# Reshaping a Minibinder Against Enterobactin Synthase Component D

Target, enterobactin synthase component D from *Bradyrhizobium*: MYRQIARGAQPAQPNPHGLSQRVCYHSLHNTDAAFTLPLSPVTRSRLPQALRYATQKRQREFLAGRWCAEEALQCLGAGSTHIAMAEDRAPIWPDGVVGSITHTGDFAAAAVAWAADIAGVGIDSEQIIDPAAARDIADVCMVDEATLFKPAHGRSFCEFCTFVFSAKEAVFKCLFPLTRKFLEFSDVRITSLDWNRRYFTWTTASEYIGTGRLSLADGFVHTSVELSSLTTIAE

Starting binder, a 74-residue minibinder: MSKEIYKLFIKKLEILELIIEFLENELEEMDDDDDDDSKIIKKIIKFLEKEYENIDDDMDRYFFKNGFFKIDFF

Predicted complex (target, then binder):
């Protein structure tokens, strides 16, 4: 029975970021419909003081991301779903939790895990960019990653540039809570990419090395980085 | 370097937040929501909200143009 069901059943739907089972993940599509503008006074009263006078579009992005994060924290079994905001506006996760939040267009998502299981997590999602934006990313965000682009792989240069931008964002989001170091895009190097196996490797300015996951779905690039520990480049 | 620049942009936004909050409190204390003074204050608030959006957009563009990662409010 189970073998026949598995053959005829829809496959399990992995989260698009390729996160391990120890990570709890939640996403929200169609955020414009979920948080119709103008936001109600009750909804706006839930905003932190730092966002009180932000545009309602930005307030909606925050609410959608924090909704996803609270759902993910509940699935994790965290004792609190409260996420404070630091002076630099980064999230302050509940004790013993690591997490990452992303938003782009009409999409938001969050990933959380116990710090005892996962030392750091970063996620990013990006709508695939147009050719003008791709040239800007190649000029601004790449060191030598252009050499990873191979037309024979069947992906456009726009998809590749979107990936590089997103992957570097995921690396930064993963590392910043651990190191508190501000990085530049040129401090992060994507060193390999495999579209079919959905992974990439990265380094930072001779300090750290790691892997990440990627997927393309529905006009988005999704990336993630998980660390069991910080790994340095040996000298 | 990007840390200090980030802090400066955040400070500009915080100053605007304080000014808008002051003007909203002034509106709340006024007896007639339709008088000329209240209409002027409402226009000033709308202008400052637009300036808030402009500064936020400028921060995004500046950080991207210089290859800096931006800390988001997530």
């Amino acid at each position: 029975m189970y073998r026949q069901i598995a053959r005829g059943a829809q496959p399990a739907q992995p989260n698009p970021h390729g996160l391990s089972q120890r990570v709890c993940y939640h996403s929200l599509h169609n955020t414009d419909a979920a948080f119709t503008l103008p936001l109600s006074p009750v909804t706006r009263s839930r905003l932190p003081q730092a966002l009180r006078y932000a545009t309602q579009k930005r307030q909606r992005e925050f609410l959608a991301g924090r909704w996803c994060a609270e759902e993910a924290l509940q699935c994790l079994g965290a004792g609190s779903t409260h996420i404070a905001m630091a002076e630099d506006r980064a999230p302050i996760w509940p004790d013993g939790v690591v997490g990452s939040i992303t938003h782009t267009g009409d999409f938001a998502a969050a990933a959380v895990a116990w710090a005892a299981d996962i030392a750091g997590v970063g996620i990013d999602s990006e709508q695939i960019i147009d050719p003008a934006a791709a040239r800007d990313i190649a000029d601004v965000c790449m060191v030598d990653e252009a050499t990873l682009f191979k037309p024979a792989h069947g992906r456009s240069f726009c998809e590749f540039c979107t990936f590089v931008f997103s992957a570097k964002e995921a690396v930064f989001k993963c590392l910043f809570p651990l190191t508190r170091k501000f990085l530049e895009f040129s401090d992060v190097r994507i060193t390999s990419l495999d579209w079919n196996r959905r992974y990439f490797t990265w380094t930072t300015a001779s300090e750290y090395i790691g892997t990440g996951r990627l997927s393309l779905a529905d006009g988005f690039v999704h990336t993630s980085v998980e660390l069991s520990s910080l790994t340095t480049i040996a000298e | 370097m990007s840390k200090e620049i980030y802090k400066l942009f955040i400070k500009k936004l915080e100053i605007l937040e304080l000014i808008i909050e002051f003007l909203e409190n002034e509106l709340e204390e006024m007896d007639d929501d339709d008088d000329d003074d209240s209409k002027i204050i409402k226009k000033i608030i709308k202008f400052l909200e637009k300036e808030y959006e402009n500064i936020d957009d400028d921060m995004d563009r500046y950080f991207f143009k210089n290859g800096f990662f931006k800390i988001d409010f997530f």

Every structure and every binding outcome below was computed; none was measured in a laboratory.

The target's site had three parts. One was a loop running from Gln49 to Thr55, with Arg58 and Phe62 on the helix beside it. The second was a strand region around Arg89, Ser100 and Ile101. The third was a greasy patch built from Phe172, Phe176 and Phe182. The binder met them with two helices and a C-terminal tail. Its helix 1 lay along target residues Tyr53, Arg89 and Phe182, its helix 2 reached target Arg58, and its tail covered the greasy patch.

Each mutant below carried its swaps on the baseline, the best design so far. A mutant predicted to bind better became the new baseline with all its swaps; otherwise the baseline stayed.

## 1. Ile10Tyr, Glu24Pro, Glu53Asn

What happened to predicted binding with Ile10Tyr, Glu24Pro and Glu53Asn together was that it went down, so the baseline stayed. On helix 1, the binder's Glu24 had paired with target Arg52 and hydrogen-bonded to target Tyr53; Pro24 kept no lasting contact. Tyr10 still lay on target Arg89 and added Asp88, while Asn53 on helix 2 stayed against target Thr55. The loss of a charged partner for Arg52 probably hurt, though the swaps were not tested apart.

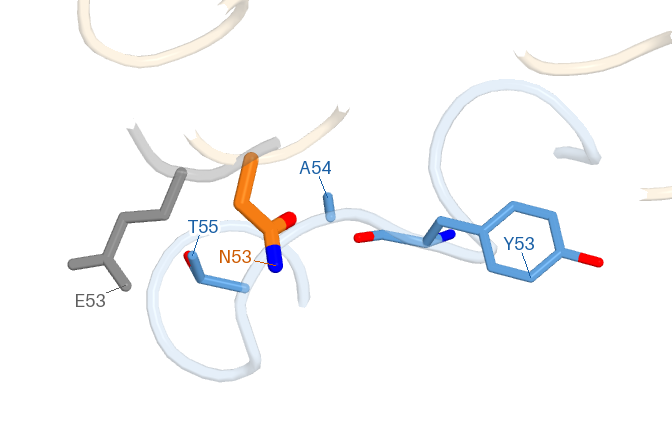
Close-up of Glu53Asn, with the old side chain in gray, the new one in orange and target residues Tyr53, Ala54 and Thr55 in blue. Only one of the repeated predictions is pictured each time, with dashes for its possible hydrogen bonds; the discussion ignores those that don't recur across predictions.

## 2. Leu13Ala, Asp60Asn, Phe64Val

Leu13Ala, Asp60Asn and Phe64Val together appeared to impair predicted binding to the target severely, and the baseline was kept. On helix 2, the binder's Asp60 had formed a salt bridge with target Arg58, and Phe64 had rested on target Asp136 and Ile137. Leu13 on helix 1 had only grazed target Arg89. The model could not place this mutant reliably, so its new contacts are unknown. Asparagine has no charge to offer an arginine, which may be part of the reason.

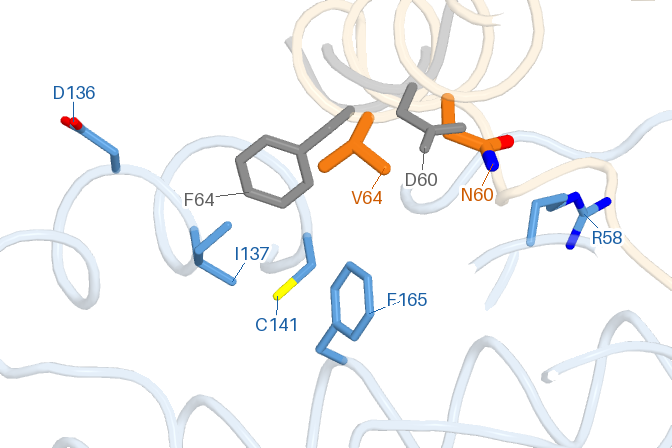
Close-up of Phe64Val and Asp60Asn near target residues Arg58, Asp136 and Ile137.

## 3. Lys3Phe, Ile20Val, Phe74Leu

Predicted binding with Lys3Phe, Ile20Val and Phe74Leu worsened, leaving the baseline in place. In the tail, the binder's Phe74 had sat among target Glu61, Phe62, Ile101 and His103; Leu74 moved to target Phe172 and Phe176. On helix 1, Phe3 kept Phe182 and added Asp88, and Val20 stayed on Tyr53. Elsewhere, the binder's Glu17 lost its salt bridge with target Arg89. The smaller Leu74 perhaps could not fill the space Phe74 had filled.

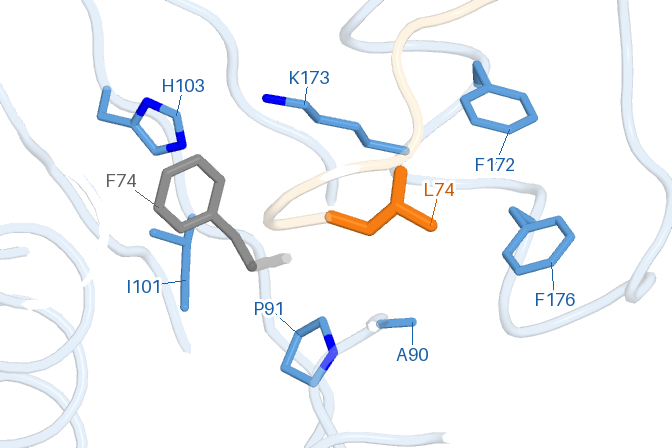
Close-up of Phe74Leu, with target residues Ile101, His103, Phe172 and Phe176.

## 4. Leu13Tyr, Asp56Gln, Phe74Tyr

What happened to predicted binding with Leu13Tyr, Asp56Gln and Phe74Tyr was that it stayed about the same, so the baseline did not change. On helix 2, Gln56 still touched target Arg58 but lost the salt bridge Asp56 had made, and the binder's unchanged Asp60 lost its own. Tyr74 kept Phe74's neighbors, and its side chain gained a hydrogen bond to the backbone of Arg58. Tyr13 packed against target Arg89. The new polar contact may have offset the lost charge pairs.

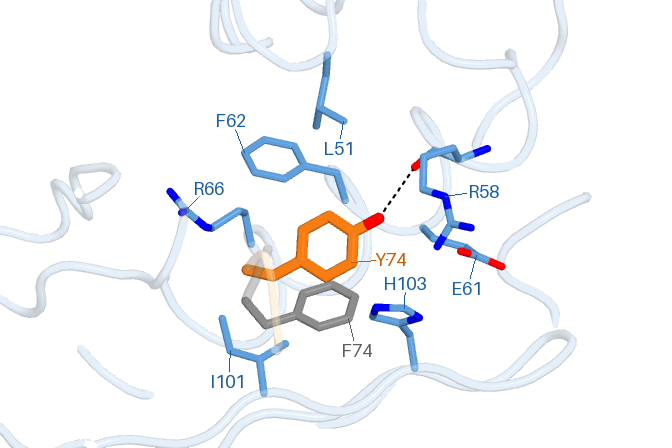
Close-up of Phe74Tyr among target residues Arg58, Glu61, Phe62, Ile101 and His103.

## 5. Glu17Thr, Ile71Val, Phe73Asp

Glu17Thr, Ile71Val and Phe73Asp together appeared to improve predicted binding to the target, and this mutant became the new baseline. In the tail, the binder's Phe73 had leaned on several target residues, including Arg58, Phe62 and Arg89. Asp73 kept Phe62, formed a salt bridge with target Arg66 and paired backbone to backbone with Arg89. Val71 held most of Ile71's greasy contacts. On helix 1, Thr17 gave up a salt bridge with Arg89 but touched Gln49 and Tyr53. An acidic residue plausibly suits this arginine-rich patch, though the gain belongs to the set.

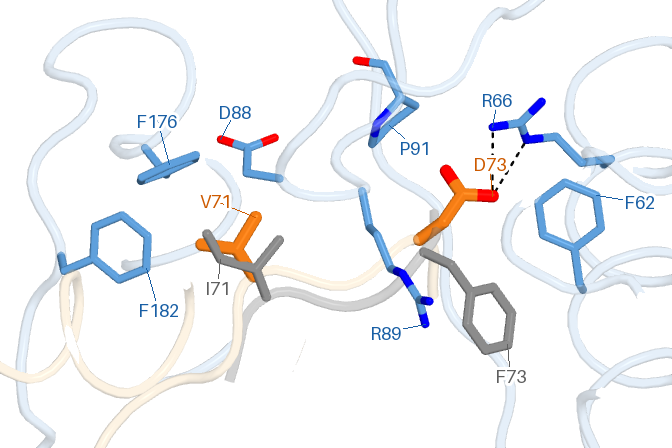
Close-up of Phe73Asp and Ile71Val, with target residues Phe62, Arg66, Arg89 and Phe176.

## 6. Tyr52Met, Asp72Tyr, Phe74His

Predicted binding with Tyr52Met, Asp72Tyr and Phe74His worsened, and the baseline stood. On helix 2, the side chain of the binder's Tyr52 had hydrogen-bonded to Arg89 and to the backbone of Ala50 on the target; Met52 touched only Thr55. In the tail, Asp72 had paired with target Arg58, whereas Tyr72 lay on Arg89. His74 made only slight contact, and the whole binder shifted on the site. Losing the acid at 72 may have loosened its grip on Arg58.

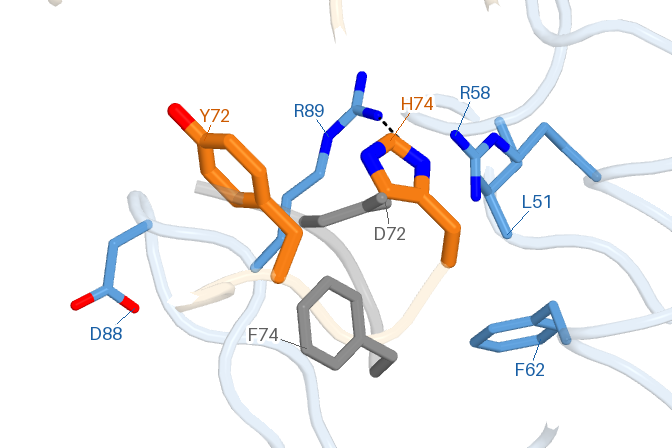
Close-up of Phe74His and Asp72Tyr near target residues Arg58, Phe62 and Arg89, with the old binder laid onto the new pose.

## 7. Glu24Trp, Glu53Thr

What happened to predicted binding with Glu24Trp and Glu53Thr was that it stayed about the same, so neither swap was carried forward. On helix 1, Trp24 lost the salt bridge with target Arg52 and the hydrogen bond to Tyr53 but still covered Tyr53. Thr53 on helix 2 kept its place against target Thr55. Stacking between aromatic rings could have made up for the missing charge.

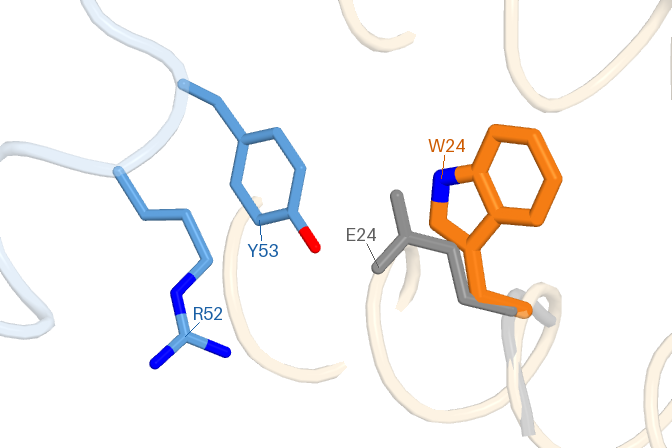
Close-up of Glu24Trp beside target residues Arg52 and Tyr53.

## 8. Glu21Trp, Gly67Leu, Phe69Tyr

Glu21Trp, Gly67Leu and Phe69Tyr together appeared to impair predicted binding to the target by a large margin; the baseline was retained. The binder's Phe69 had been the tail's broadest anchor, reaching Phe172, Leu183 and Phe185 among other target residues. Gly67 had paired backbone to backbone with Phe185, and Glu21 on helix 1 had bridged to Arg52. No dependable arrangement emerged for the mutant. Leucine's bulk in place of glycine may have disturbed the turn into the tail, but the swaps cannot be separated.

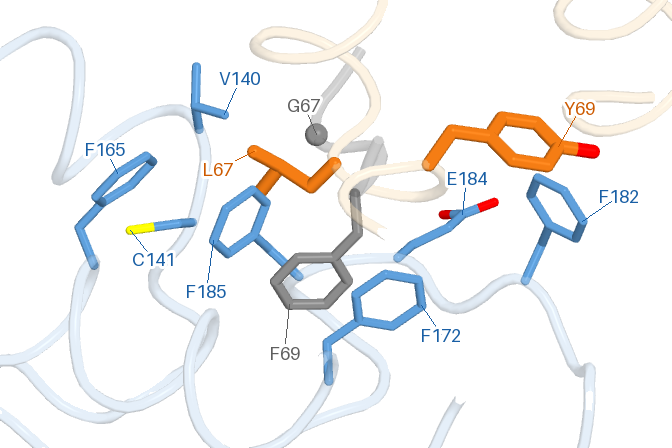
Close-up of Phe69Tyr and Gly67Leu, with the mutant laid onto the earlier design's pose near target residues Phe172, Phe182 and Phe185.

## 9. Ser2Tyr, Leu13Trp, Phe74Gln

Predicted binding with Ser2Tyr, Leu13Trp and Phe74Gln worsened, and the baseline remained. On helix 1, Tyr2 and Trp13 both gained contact, with target Phe182 and Arg89 respectively. In the tail, Phe74 had lain on target Lys173; Gln74 turned to Phe62, Ile101 and His103. The binder's Asp73 traded target Arg66 for Arg58. A polar glutamine is probably a poor match for Phe62 and Ile101.

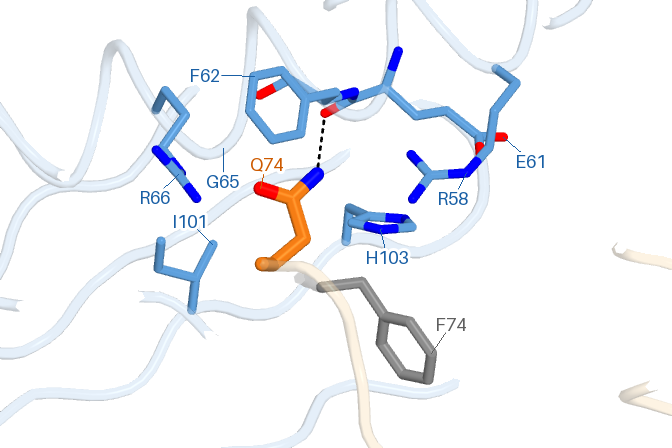
Close-up of Phe74Gln among target residues Phe62, Ile101 and His103.

## 10. Ile20Ala, Phe74Met

What happened to predicted binding with Ile20Ala and Phe74Met was that it went up, and both swaps entered the new baseline. In the tail, Met74 packed against target Phe172, Lys173 and Phe176, while its backbone hydrogen-bonded to Ser100 and Ile101. On helix 1, the smaller Ala20 still touched target Tyr53. The binder's Glu21 lost its salt bridge with Arg52. Methionine's long, flexible, nonpolar side chain likely suits the greasy patch, though Ala20 may have contributed.

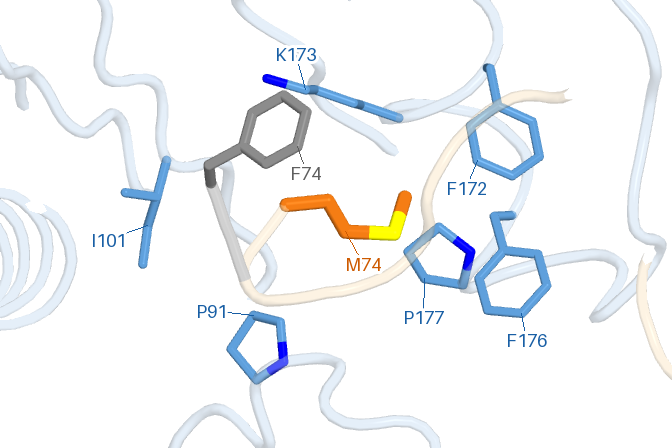
Close-up of Phe74Met with target residues Ile101, Phe172, Lys173 and Phe176, the old binder laid onto the new pose.

## 11. Glu49Asp, Asp60Asn, Phe64Leu

Glu49Asp, Asp60Asn and Phe64Leu together appeared to impair predicted binding to the target severely, so the baseline was unchanged. All three sat on helix 2. Asn60 lost the salt bridge with target Arg58, and the binder's Asp56 lost its own there too. Leu64 kept Ile137 but left Asp136 and Val140 for Phe165. The shorter Asp49 only grazed Tyr53. Weaker charge pairing at Arg58 is a likely contributor.

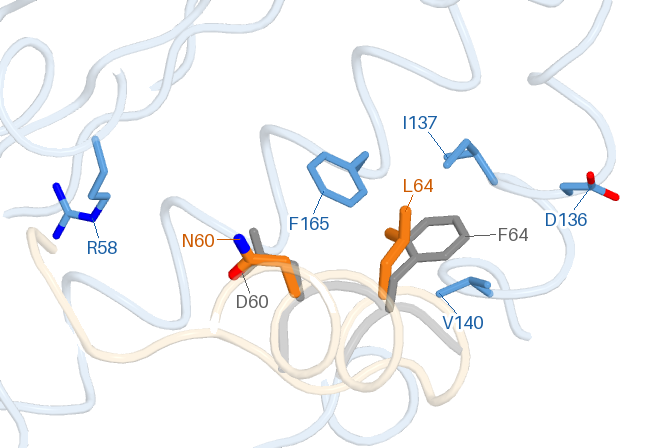
Close-up of Phe64Leu and Asp60Asn, with target residues Arg58, Ile137, Val140 and Phe165.

## 12. Glu24Arg, Phe69Tyr, Asp72Glu

Predicted binding with Glu24Arg, Phe69Tyr and Asp72Glu worsened greatly, and the baseline held its place. The contacts looked sound: Tyr69 kept all of Phe69's neighbors, Glu72 paired with target Arg58 and Arg89, and Arg24 still lay on Tyr53. They do not explain so large a drop. One possibility is that Arg24 brought positive charge toward target Arg52.

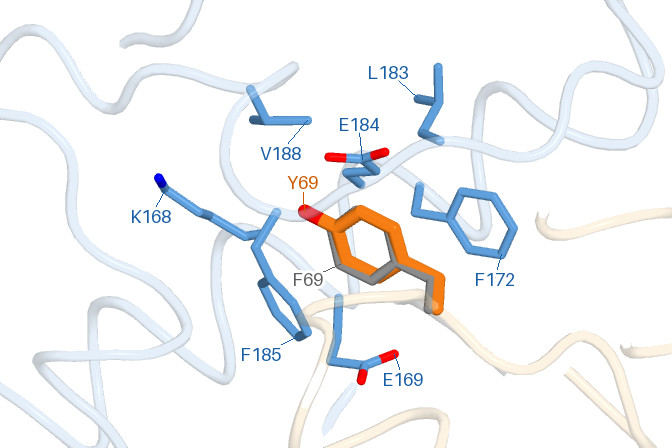
Close-up of Phe69Tyr surrounded by target residues Phe172, Leu183, Phe185 and Val188.

## 13. Tyr52Met, Phe69Asn, Met74Leu

What happened to predicted binding with Tyr52Met, Phe69Asn and Met74Leu was that it went down sharply, and the baseline was kept. The swaps removed Tyr52's hydrogen bonds to the target's loop and Arg89, and altered both greasy anchors of the tail. The model settled on no trustworthy placement. Polar Asn69 seems ill suited to the surface Phe69 had covered, although the blame cannot be assigned.

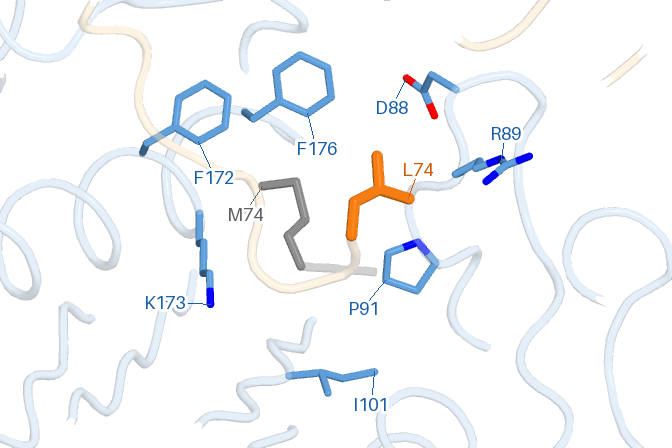
Close-up of Met74Leu near target residues Ile101, Phe172, Lys173 and Phe176, with the mutant laid onto the earlier design's pose.

## 14. Leu13Asp, Asp72Glu

Leu13Asp and Asp72Glu together appeared to impair predicted binding to the target greatly, leaving the baseline as it was. On helix 1, Asp13 gained a salt bridge with target Arg89, and Glu72 in the tail still paired with Arg58. Yet the binder's Tyr6 lost Phe182, and Thr17 and Glu21 lost Gln49. The new charge pair evidently did not compensate, and the contacts leave the size of the drop unexplained.

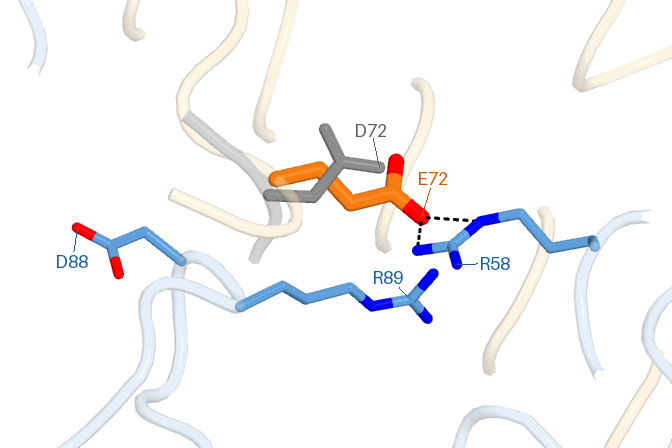
Close-up of Asp72Glu beside target residues Arg58, Asp88 and Arg89.

## 15. Ile45Ser, Glu53Thr, Asp72Ser

Predicted binding with Ile45Ser, Glu53Thr and Asp72Ser worsened by a wide margin, and the baseline stayed. In the tail, Ser72 lost the salt bridge with target Arg58 and only brushed Asp88 and Arg89. On helix 2, Thr53 kept Thr55, while position 45 touched nothing on the target before or after. Uncharged serine cannot replace aspartate's pairing with arginine, which probably mattered; a polar residue at 45 might also have unsettled the binder itself.

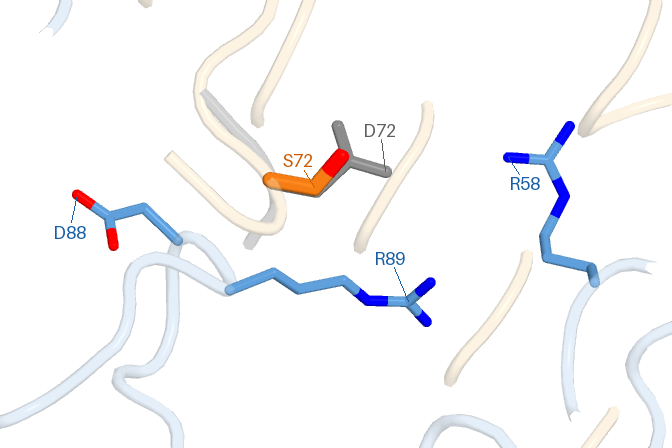
Close-up of Asp72Ser near target residues Arg58, Asp88 and Arg89.

## 16. Lys3Glu, Tyr52Phe, Phe68Val

What happened to predicted binding with Lys3Glu, Tyr52Phe and Phe68Val was that it went down, so the baseline persisted. On helix 2, Phe52 stayed on target Tyr53 but lost Tyr52's hydrogen bonds to Arg89 and the backbone of Ala50. Glu3 kept Phe182, and Val68 kept target Glu184. The missing hydrogen bonds may have contributed, but the three swaps were not separated.

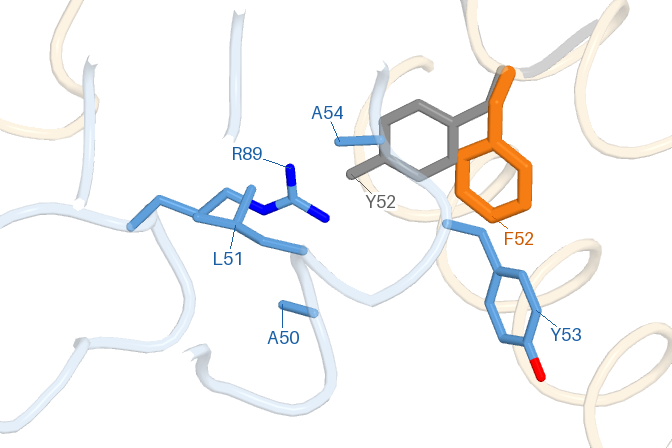
Close-up of Tyr52Phe with target residues Ala50, Tyr53, Ala54 and Arg89.

## 17. Ser2Ala, Glu21Met, Glu53Gln

Ser2Ala, Glu21Met and Glu53Gln together appeared to improve predicted binding to the target, and all three joined the new baseline. On helix 1, Met21 packed on target Gln49, Arg52 and Tyr53, and its backbone hydrogen-bonded to Tyr53. On helix 2, the side chain of Gln53 gained a hydrogen bond to the backbone of Tyr53 and reached Ala54. Ala2 settled on Phe182. Longer reach across the target's loop is a plausible reason, shared among the swaps.

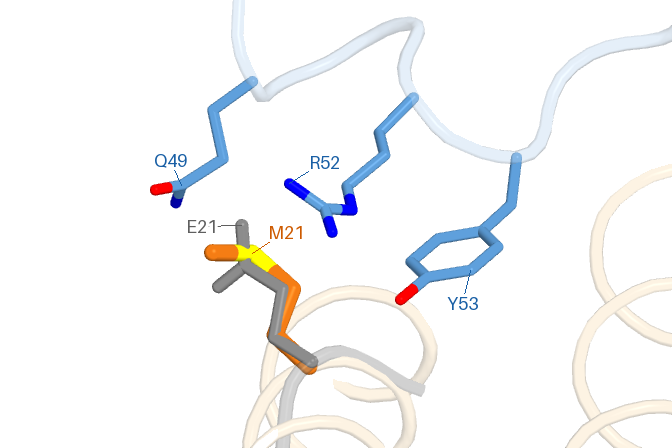
Close-up of Glu21Met against target residues Gln49, Arg52 and Tyr53.

## 18. Lys3Glu, Glu49Thr, Tyr52Phe

Predicted binding with Lys3Glu, Glu49Thr and Tyr52Phe held about level, and the baseline was not replaced. Glu3 stayed on target Phe182 and Thr49 on Tyr53. Phe52 kept Tyr53 and Ala54 but lost the hydrogen bonds to Arg89 and the backbone of Ala50. The retained aromatic packing may have been enough here.

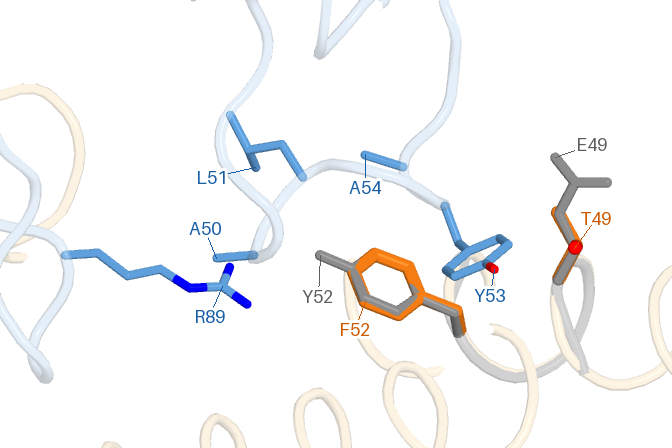
Close-up of Tyr52Phe and Glu49Thr, with target residues Ala50, Tyr53, Ala54 and Arg89.

## The final design

The best design overall was the mutant from trial 17, predicted to bind far better than the start. It carried Ser2Ala, Glu17Thr, Ile20Ala, Glu21Met, Glu53Gln, Ile71Val, Phe73Asp and Phe74Met.

Final binder: MAKEIYKLFIKKLEILTLIAMFLENELEEMDDDDDDDSKIIKKIIKFLEKEYQNIDDDMDRYFFKNGFFKVDDM

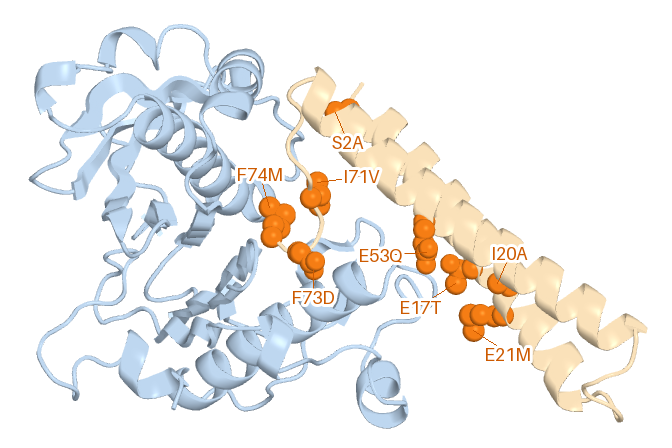
The whole final complex, with the target in pale blue, the binder in pale orange and the side chains that differ from the start as orange spheres.

## What this target wants from a binder

The predictions favor a greasy tail on the target's phenylalanine patch. Binder position 69 carried the broadest contact as phenylalanine; tyrosine and asparagine appeared only in mutants predicted far worse, always with other swaps. Position 74 did best as methionine. Tyrosine there held level, while leucine, histidine and glutamine came with losses.

Acids are favored near the target's arginines. Every mutant that changed Asp72 fell, even when glutamate kept the charge. Asp60 also looks worth keeping, but it was only ever changed together with Phe64, so either could be responsible. Asp56 seems more forgiving, since glutamine held level in its one test.

The target's Gln49 to Thr55 loop favors side chains that lie across Tyr53. Methionine at 21 and glutamine at 53 came with a gain. Position 24 tolerated tryptophan, but proline and arginine arrived with losses. An aromatic at 52 is the safer choice: phenylalanine gave one level result and one loss, and methionine only losses.

The things to avoid are polar side chains against the greasy patch, lost acids beside Arg58, and the assumption that one new salt bridge will rescue a mutant. Most swaps were tested in groups, so these remain leanings to check one at a time.